# Editing an antibody Fv against a BrnT family toxin

The target is a BrnT family toxin from Brevundimonas, possibly a single domain of it: MEDELHFQWDDGKARSNFVKHGVRFEDATYVFDDPWRLEDFDQFSNGEYRSLCIGRVGETVLVVVYAEPEEAVIRTISARAATAHERKAYEASFLHP

The starting antibody Fv is: VH: EVKLVESGGGLVKPGGSLKLSCTASGISVSEYAQSWVRQIPEKRLEWVASISTEGGTLYPDSVKGRFTISRDNVRNILYLQMSSLRSEDTALYYCARFFFFAYWGQGTLVTVSS VL: DIVMTQAAFSNPVTLGTSASISCRSTKSLVRFGGLTLLYWYLQKPGQSPQLLIYQLSNRASGVPDRFSSSGSGTDFTLRISRVEAEDVGVYYCAQNLQYPPTFGGGTKLEIK

The predicted pose of the binder on its target:
């Protein structure tokens, strides 16, 4: 099998995230195709470690919080548009020669 | 321009408590994950606490149960409450923020006398 | 925990020449999508650490292009071309692949 990511999520969280942030988890998965995305740790919650990703999907820079319950499996926890400061940090990484 | 300034360090006896503060400007304590990292003199850097934008916290086993990270979003201050202090907690404590420690303060020294 | 290993000292260098600093991890730092979660910091004498390189090869804002970083999944090199006096200090590698995040022991760069 090629090194493909598999995505999962709680449907209730996906719905509430869309109501709150206007971002569909289905669309947020494309953040992981961004080779310029930024990765960081987030927190330990409900018996698991969470990570944070900042990347571009289309014309929008998103912040996606996720867990990795097993190799190459991503469970999406939240997704939102980046703040202005987060977007500037992401965009500065493109400007380095 | 991001500036981080730690304070509250000092000399404390083993078993004692101390609360560190980090004041910030140019960045909100609520917009990014924030961390405390300590440095034993001339040696290792060690991560000791983080708090996420949602308020979730993380600690390594070496300090879990003894240290508590918190923040005051109104005053833009990050805190580290340390208790049951040990001699091995003697270190320079930095607050560090955003994107795997991109911004660092100048540090505040904690000395736990043996 | 992932252990990050560095030699404590580099060979002293002459100003204007190149230096290399090595770092090794006990586990591959490659994350899905081809990212490598390796970071470099410089701590100049009397100063706090400053971020130089993030995610293997990206220079942080304000870091000169004479700093570069490359490596495999477990073996990494920071290169400094045309070393200047201000480059003196201790260089730390770090990983953010696995909790807890961990730092190397630091490599001191000295000028002849």
């Amino acid at each position: 099998m090629e090194d493909e990511l598999h995505f999962q999520w709680d449907d209730g969280k996906a719905r509430s995230n869309f109501v709150k942030h206007g971002v569909r988890f289905e669309d947020a998965t494309y953040v992981f195709d961004d080779p310029w995305r930024l990765e960081d740790f987030d927190q330990f919650s409900n018996g698991e470690y969470r990570s944070l990703c900042i990347g571009r999907v289309g014309e929008t820079v998103l912040v996606v919080v996720y867990a990795e319950p097993e190799e190459a499996v991503i469970r999406t926890i939240s997704a939102r548009a980046a703040t202005a400061h987060e977007r500037k940090a992401y965009e500065a990484s493109f400007l380095h020669p | 321009e991001v500036k981080l300034v730690e304070s509250g360090g000092g000399l404390v006896k083993p078993g004692g408590s101390l609360k560190l503060s980090c004041t910030a400007s140019g960045i909100s304590v609520s917009e990014y994950a924030q961390s405390w990292v300590r440095q034993i003199p001339e040696k290792r850097l060690e991560w000791v606490a983080s708090i996420s934008t949602e308020g979730g916290t993380l600690y390594p086993d070496s300090v879990k149960g003894r240290f508590t990270i918190s923040r005051d979003n109104v005053r833009n201050i990050l805190y580290l409450q340390m208790s049951s202090l040990r001699s091995e907690d003697t270190a320079l404590y930095y607050c560090a923020r955003f994107f795997f420690f991109a911004y660092w303060g100048q540090g505040t020294l904690v000395t736990v006398s043996s | 925990d992932i252990v990050m290993t560095q030699a404590a000292f580099s060979n002293p260098v002459t100003l204007g020449t190149s230096a290399s600093i090595s770092c090794r991890s006990t586990k591959s730092l490659v994350r899905f999508g081809g990212l490598t979660l390796l970071y470099w910091y410089l701590q100049k004498p009397g100063q706090s650490p400053q971020l130089l390189i993030y995610q293997l090869s990206n220079r942080a804002s304000g870091v000169p292009d004479r700093f570069s970083s490359s490596g495999s999944g477990t073996d990494f090199t920071l290169r400094i071309s045309r070393v200047e006096a201000e480059d003196v200090g201790v260089y730390y590698c770090a990983q953010n692949l696995q909790y807890p995040p961990t730092f190397g022991g630091g490599t001191k760069l000295e000028i002849k």

Numbering runs sequentially along each chain. Antibody residues are marked heavy or light, and unmarked residues are the target's. The site centres on a strand running from Leu38 to Phe44, flanked by other strands and by helical residues such as Glu86 and Ala89. Initially the heavy loops meet Asp40 to Phe44, while CDR-L1 reaches Arg37, Glu39 and a largely hydrophobic patch around Leu5, Phe32 and Ile74.

All structures and effects come from comparing computed models of the interface, and none is measured. Each candidate is judged against the template, the best design so far.

## Heavy Asp58 and light Lys31

With aspartate in place of heavy Leu58 (CDR-H2) and lysine in place of light Arg31 (CDR-L1), the predicted effect is positive. The aspartate keeps Phe44 but gives up Gln43 and Tyr49. The lysine still bonds to Tyr66 and Glu68, although its Glu39 salt bridge becomes simple packing. These contacts do not explain the gain. Both edits enter the template.

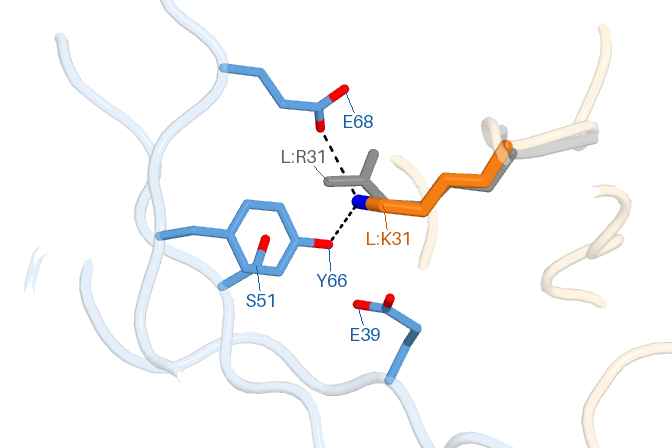
Lysine in place of light Arg31 near Glu39, Tyr66 and Glu68, with the old side chain gray, the new orange and target residues blue. Each close-up shows one of several predicted models, with close polar atoms joined by dashes; a bond that most other predictions lack is treated as absent in the text.

## Heavy Gly52 and Ser53

Glycine in place of heavy Ser52 and serine in place of heavy Thr53, both in CDR-H2, have a positive predicted effect. Position 52 relinquishes its packing on Asp42, but position 53, previously only grazing that residue, now makes backbone and side-chain hydrogen bonds to it. Heavy Ala33 also reaches Phe41, suggesting that less bulk lets the chain settle closer. Both edits are carried forward.

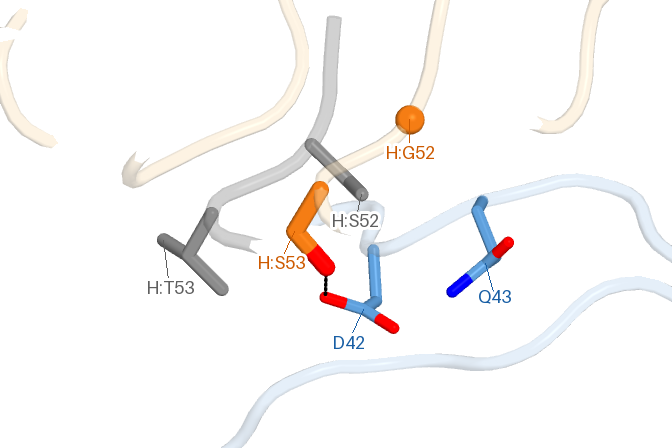
Glycine and serine in place of heavy Ser52 and Thr53, beside Asp42 and Gln43.

## Heavy Leu99 and light Lys37

For leucine in place of heavy Phe99 (CDR-H3) and lysine in place of light Leu37 (CDR-L1), the predicted effect is negative. Position 99 makes little contact either way. The lysine trades packing on Glu39 for a hydrogen bond to its backbone, forming no salt bridge, and packing on Phe32, Phe41 and Phe44 is lost elsewhere. The template stands.

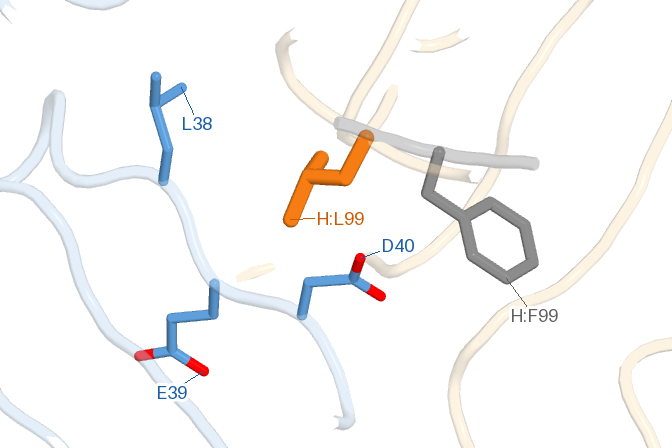
Leucine in place of heavy Phe99, near Leu38, Glu39 and Asp40.

## Light Gly58 and Trp99

Glycine in place of light Asn58 (CDR-L2), with tryptophan in place of light Tyr99 (CDR-L3), is predicted to be neutral. Position 58 remains peripheral, and the larger ring covers the same Phe41 and Tyr49 as the tyrosine. Neither edit is kept.

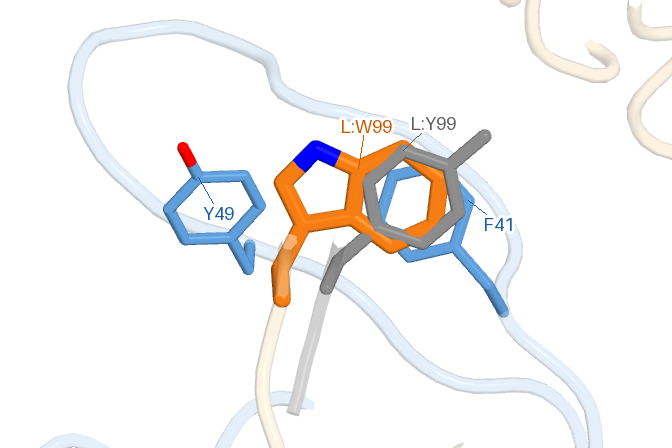
Tryptophan in place of light Tyr99, beside Phe41 and Tyr49.

## Heavy Ser52 and light Arg31

Serine in place of heavy Gly52 and arginine in place of light Lys31 restore two starting residues, with a negative predicted effect. The serine touches Gln43, but heavy Ala33 leaves Phe41. The arginine preserves the bonds to Tyr66 and Glu68 while losing Glu39. Either reversion could be responsible, and both are discarded.

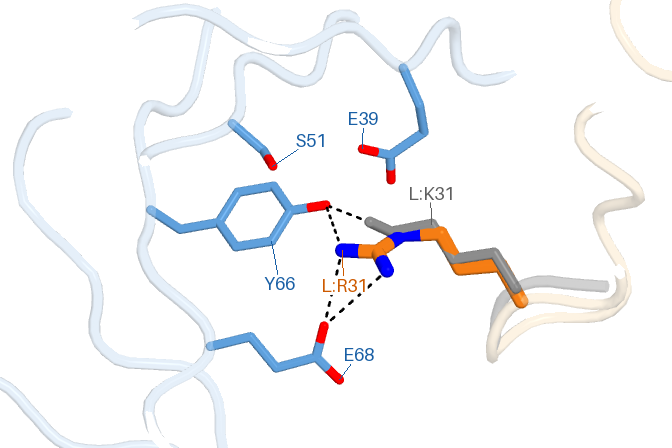
Arginine in place of light Lys31, among Glu39, Ser51, Tyr66 and Glu68.

## Light Lys33 and Phe99

Lysine in place of light Gly33 (CDR-L1), together with phenylalanine in place of light Tyr99, gives a positive predicted effect. Where glycine only brushed Arg37, the lysine lays its hydrocarbon stem on Leu5 and forms a salt bridge with Asp33. The phenylalanine retains Phe41 and Tyr49, so the lysine is the likelier contributor, though it is not isolated. This candidate becomes the template.

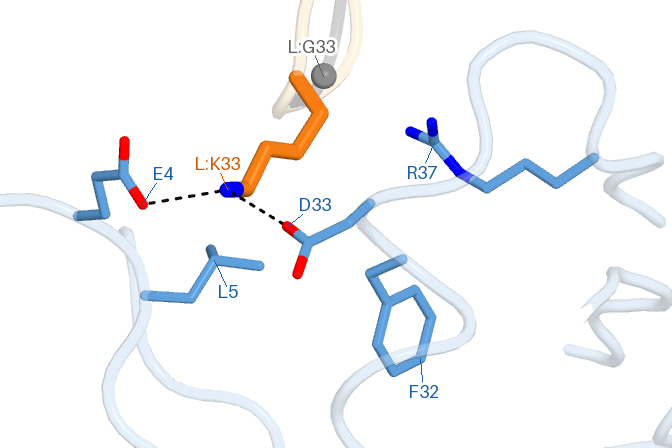
Lysine in place of light Gly33, near Leu5, Asp33 and Arg37.

## Heavy Leu56 and light Asp32

The predicted effect of leucine in place of heavy Gly56 (CDR-H2) and aspartate in place of light Phe32 (CDR-L1) is negative. The leucine exchanges a backbone hydrogen bond to Gln43 for contact with Ser45. The phenylalanine ring lay against Leu5, Phe32, Tyr66, Glu68 and Ile74; the aspartate packs only on Leu5 and brings a like charge close to Glu68, probably a poor fit. Both edits are dropped.

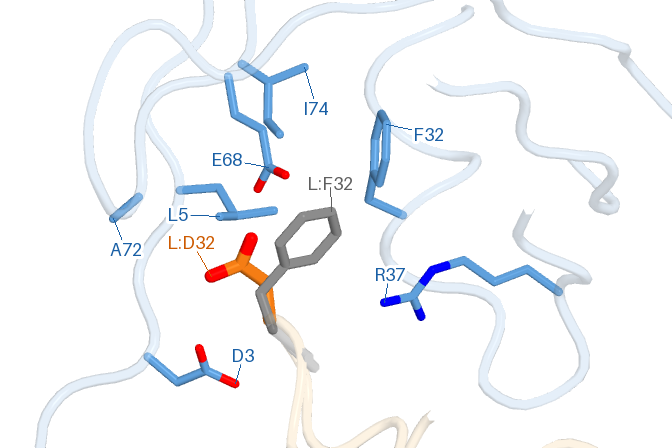
Aspartate in place of light Phe32, near Leu5, Phe32, Glu68 and Ile74.

## Light Arg33 and Arg37

Arginine in place of both light Lys33 and light Leu37 yields a negative predicted effect. Locally the chemistry looks suitable: the first retains Leu5 and Asp33, and the second adds a salt bridge to Glu39. The cost may lie elsewhere, since heavy Arg97 loses its salt bridge with Asp40 and heavy Ala33 leaves Phe41. The template is unchanged.

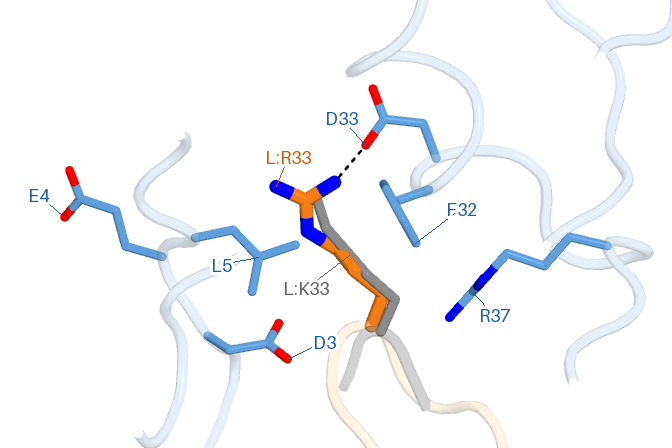
Arginine in place of light Lys33, near Asp3, Leu5 and Asp33.

## Heavy Asn99 and Ile100

In CDR-H3, asparagine in place of heavy Phe99 and isoleucine in place of heavy Phe100 have a neutral predicted effect. The asparagine adds a hydrogen bond to its packing on Asp40. The isoleucine holds Leu38, Asp40 and Ile54 but loses Ala89 and the backbone bond to Asp40. Gain and loss may cancel, and neither edit is adopted.

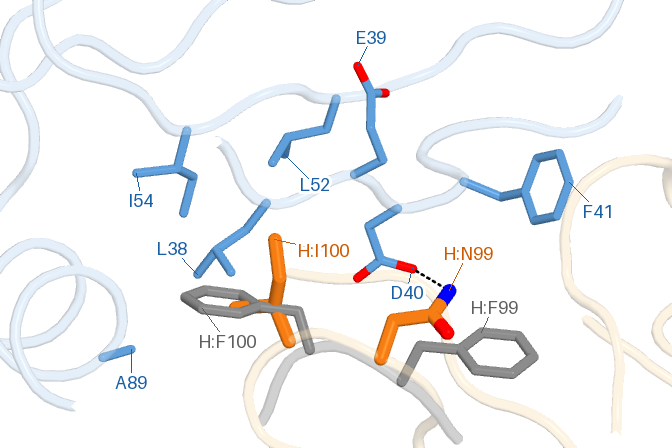
Asparagine and isoleucine in place of heavy Phe99 and Phe100, near Leu38, Asp40, Ile54 and Ala89.

## Heavy Tyr101 and light Phe54

With tyrosine in place of heavy Phe101 (CDR-H3) and phenylalanine in place of light Tyr54 (framework), the prediction is essentially unchanged. The heavy ring gains hydrogen bonds to His85 but leaves Glu86. The light ring, lacking its hydroxyl, loses a bond to the Ser93 backbone while still packing on Leu38 and Ser93. The template stays.

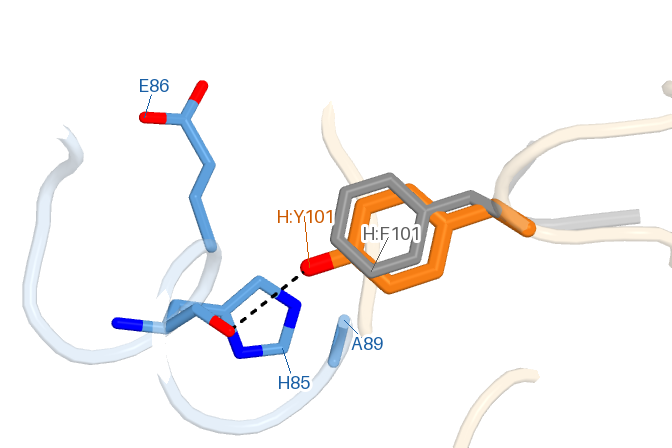
Tyrosine in place of heavy Phe101, beside His85, Glu86 and Ala89.

## Light Met37 and Leu59

Methionine in place of light Leu37 and leucine in place of light Arg59 (CDR-L2) make no appreciable predicted difference. Methionine packs on Glu39 as leucine did. The arginine's hydrogen bond to the Pro97 backbone disappears, suggesting that this terminal contact matters little. Neither edit is retained.

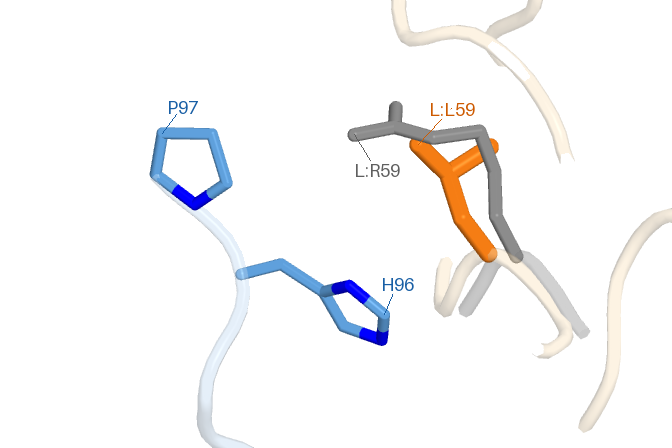
Leucine in place of light Arg59, near His96 and Pro97.

## Light Ser32 and Arg35

Within CDR-L1, serine in place of light Phe32 and arginine in place of light Leu35 have a strongly negative predicted effect. The small, polar serine abandons the hydrophobic patch and the backbone bond to Arg37. The arginine still packs on Arg37 and Glu39, and pairs with the glutamate, but sits near the like charge of Arg37. The candidate is set aside.

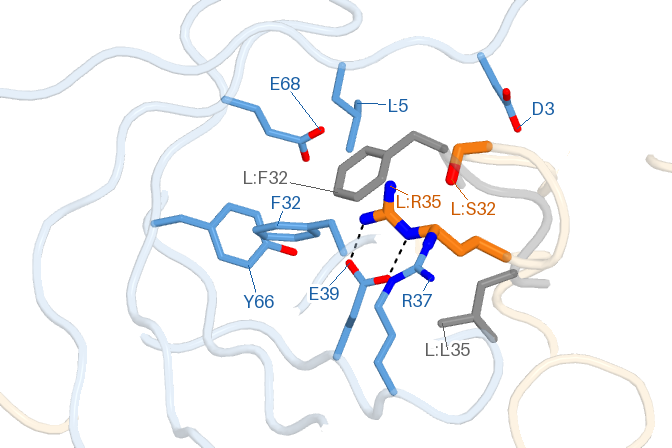
Serine and arginine in place of light Phe32 and Leu35, near Leu5, Arg37, Glu39 and Tyr66.

## Heavy Leu52 and light Ile99

For leucine in place of heavy Gly52 and isoleucine in place of light Phe99, the predicted effect is negative. Both new side chains rest on Gln43, and the isoleucine keeps Tyr49 but loses Phe41. The antibody shifts and heavy Ser53 loses its bond to Asp42, perhaps through crowding at position 52. The template holds.

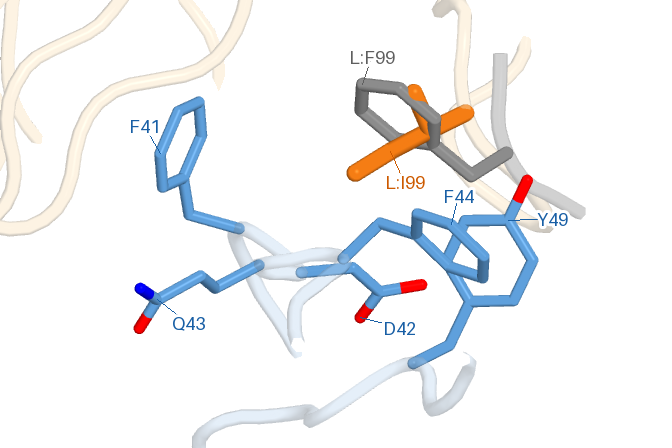
Isoleucine in place of light Phe99, near Phe41, Gln43 and Tyr49.

## Heavy Thr53 and Leu101

Threonine in place of heavy Ser53 and leucine in place of heavy Phe101 prove neutral in the prediction. The threonine keeps the Asp42 hydrogen bond and adds packing and a backbone bond, so serine is apparently not essential. The leucine retains His85 but loses Glu86 and Ala89. Neither edit is carried forward.

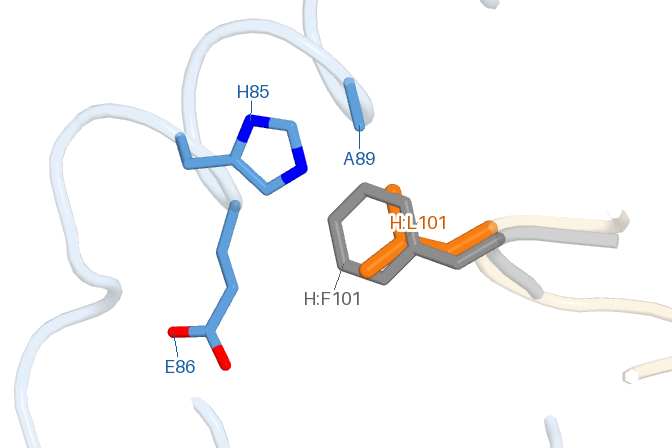
Leucine in place of heavy Phe101, beside His85, Glu86 and Ala89.

## Heavy Gln52 and light Val32

A negative effect is predicted for glutamine in place of heavy Gly52 and valine in place of light Phe32. The glutamine reaches Gln43 and the Phe44 backbone, but neighbouring heavy residues lose their bonds to Asp42 and Arg50. The valine retains Leu5, Phe32 and Ile74 yet seems too short for Tyr66 and Glu68. Both edits are discarded.

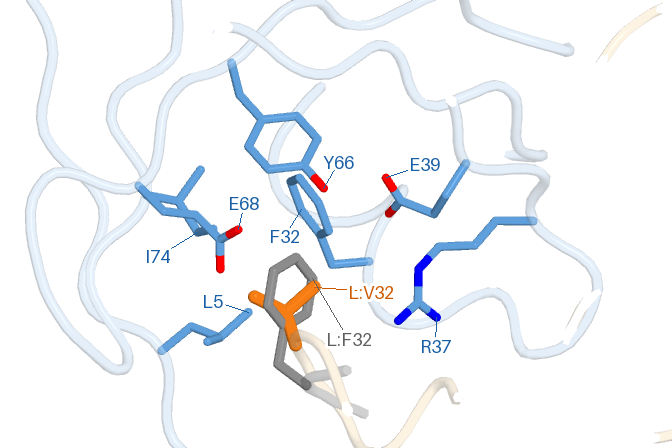
Valine in place of light Phe32, near Leu5, Phe32, Tyr66, Glu68 and Ile74.

## Heavy Pro52 and light Leu39

Proline in place of heavy Gly52, with leucine in place of light Tyr39 (CDR-L1), has a negative predicted effect. The proline packs on Gln43, and position 39 loses its faint contact with Glu39. The antibody shifts, again separating heavy Ser53 from its bond with Asp42 and heavy Ala33 from Phe41, as might follow from a bulkier, stiffer loop. The template remains.

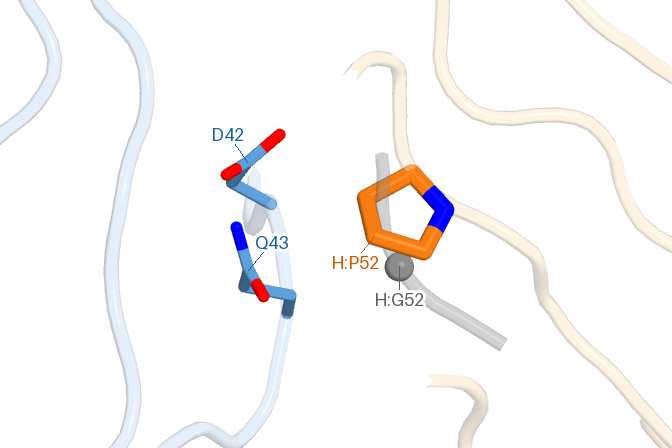
Proline in place of heavy Gly52, beside Asp42 and Gln43.

## Light Tyr35 and Gly39

With tyrosine in place of light Leu35 and glycine in place of light Tyr39, the predicted effect is strongly negative. The new tyrosine leaves Glu39 and bonds to the backbone of Asp34 and Pro35, while light Lys31 loses its Glu68 salt bridge. The old ring at position 39 scarcely met the target, so it may instead support the antibody's own loops. Neither edit is kept.

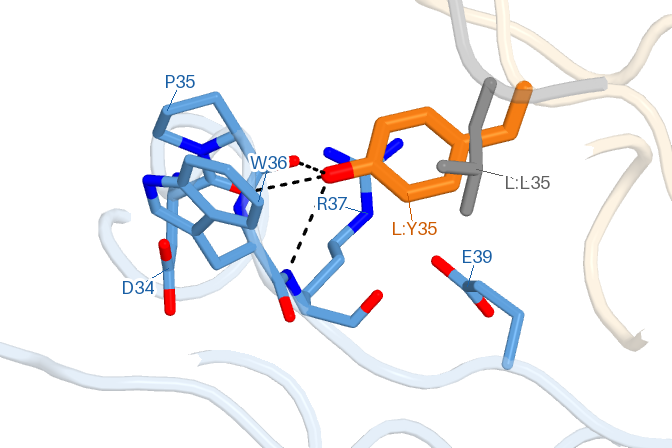
Tyrosine in place of light Leu35, near Asp34, Pro35, Arg37 and Glu39.

## Heavy Tyr31 and Leu100

Tyrosine in place of heavy Glu31 (CDR-H1) and leucine in place of heavy Phe100 give a neutral predicted effect. The tyrosine removes a like charge near Glu86 but finds no lasting contact. The leucine preserves the phenylalanine's contacts except Ala89. The template is retained.

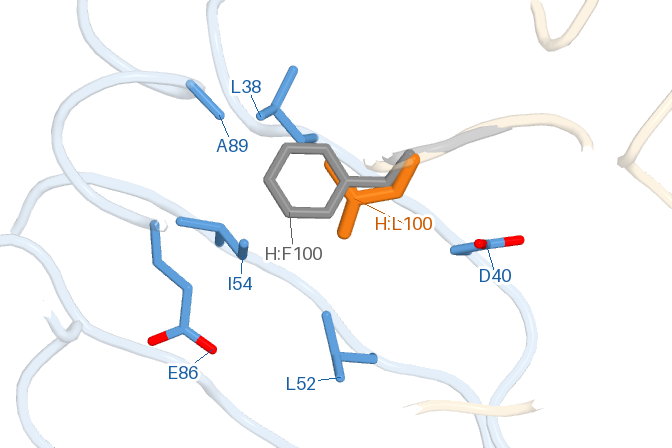
Leucine in place of heavy Phe100, near Leu38, Asp40, Ile54 and Ala89.

## The final design and what the predictions favor

The best design carries heavy Gly52, Ser53 and Asp58 with light Lys31, Lys33 and Phe99. Its interface is modelled confidently, and the predicted effect relative to the start is strongly positive.

Its sequence is: VH: EVKLVESGGGLVKPGGSLKLSCTASGISVSEYAQSWVRQIPEKRLEWVASIGSEGGTDYPDSVKGRFTISRDNVRNILYLQMSSLRSEDTALYYCARFFFFAYWGQGTLVTVSS VL: DIVMTQAAFSNPVTLGTSASISCRSTKSLVKFKGLTLLYWYLQKPGQSPQLLIYQLSNRASGVPDRFSSSGSGTDFTLRISRVEAEDVGVYYCAQNLQFPPTFGGGTKLEIK

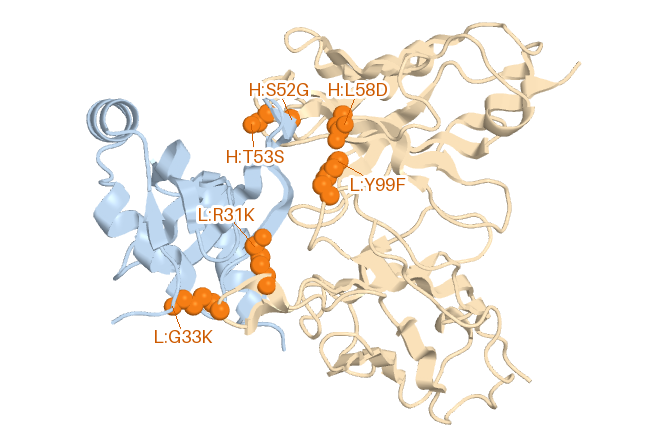
The final complex, with the target pale blue, the antibody pale orange and side chains that differ from the start as orange spheres.

Because edits came in pairs, preferences at single positions are inferences. The predictions favor a large aromatic at light 32 for the Leu5, Phe32 and Ile74 patch, flanked by lysines at light 31 and 33 for Glu68 and Asp33. Along the central strand they favor glycine at heavy 52, a small hydroxyl residue at heavy 53 for Asp42, an aromatic at light 99 over Phe41 and Tyr49, and a hydrophobic side chain at heavy 100 against Leu38 and Ile54. Heavy 31, heavy 101 and light 59 appear tolerant.

The predictions disfavor adding a side chain at heavy 52, shrinking light Phe32, replacing light Leu35 or Tyr39, and putting positive charge at light 37. Even on this acidic surface, an extra salt bridge is not expected to help if established contacts are lost with it.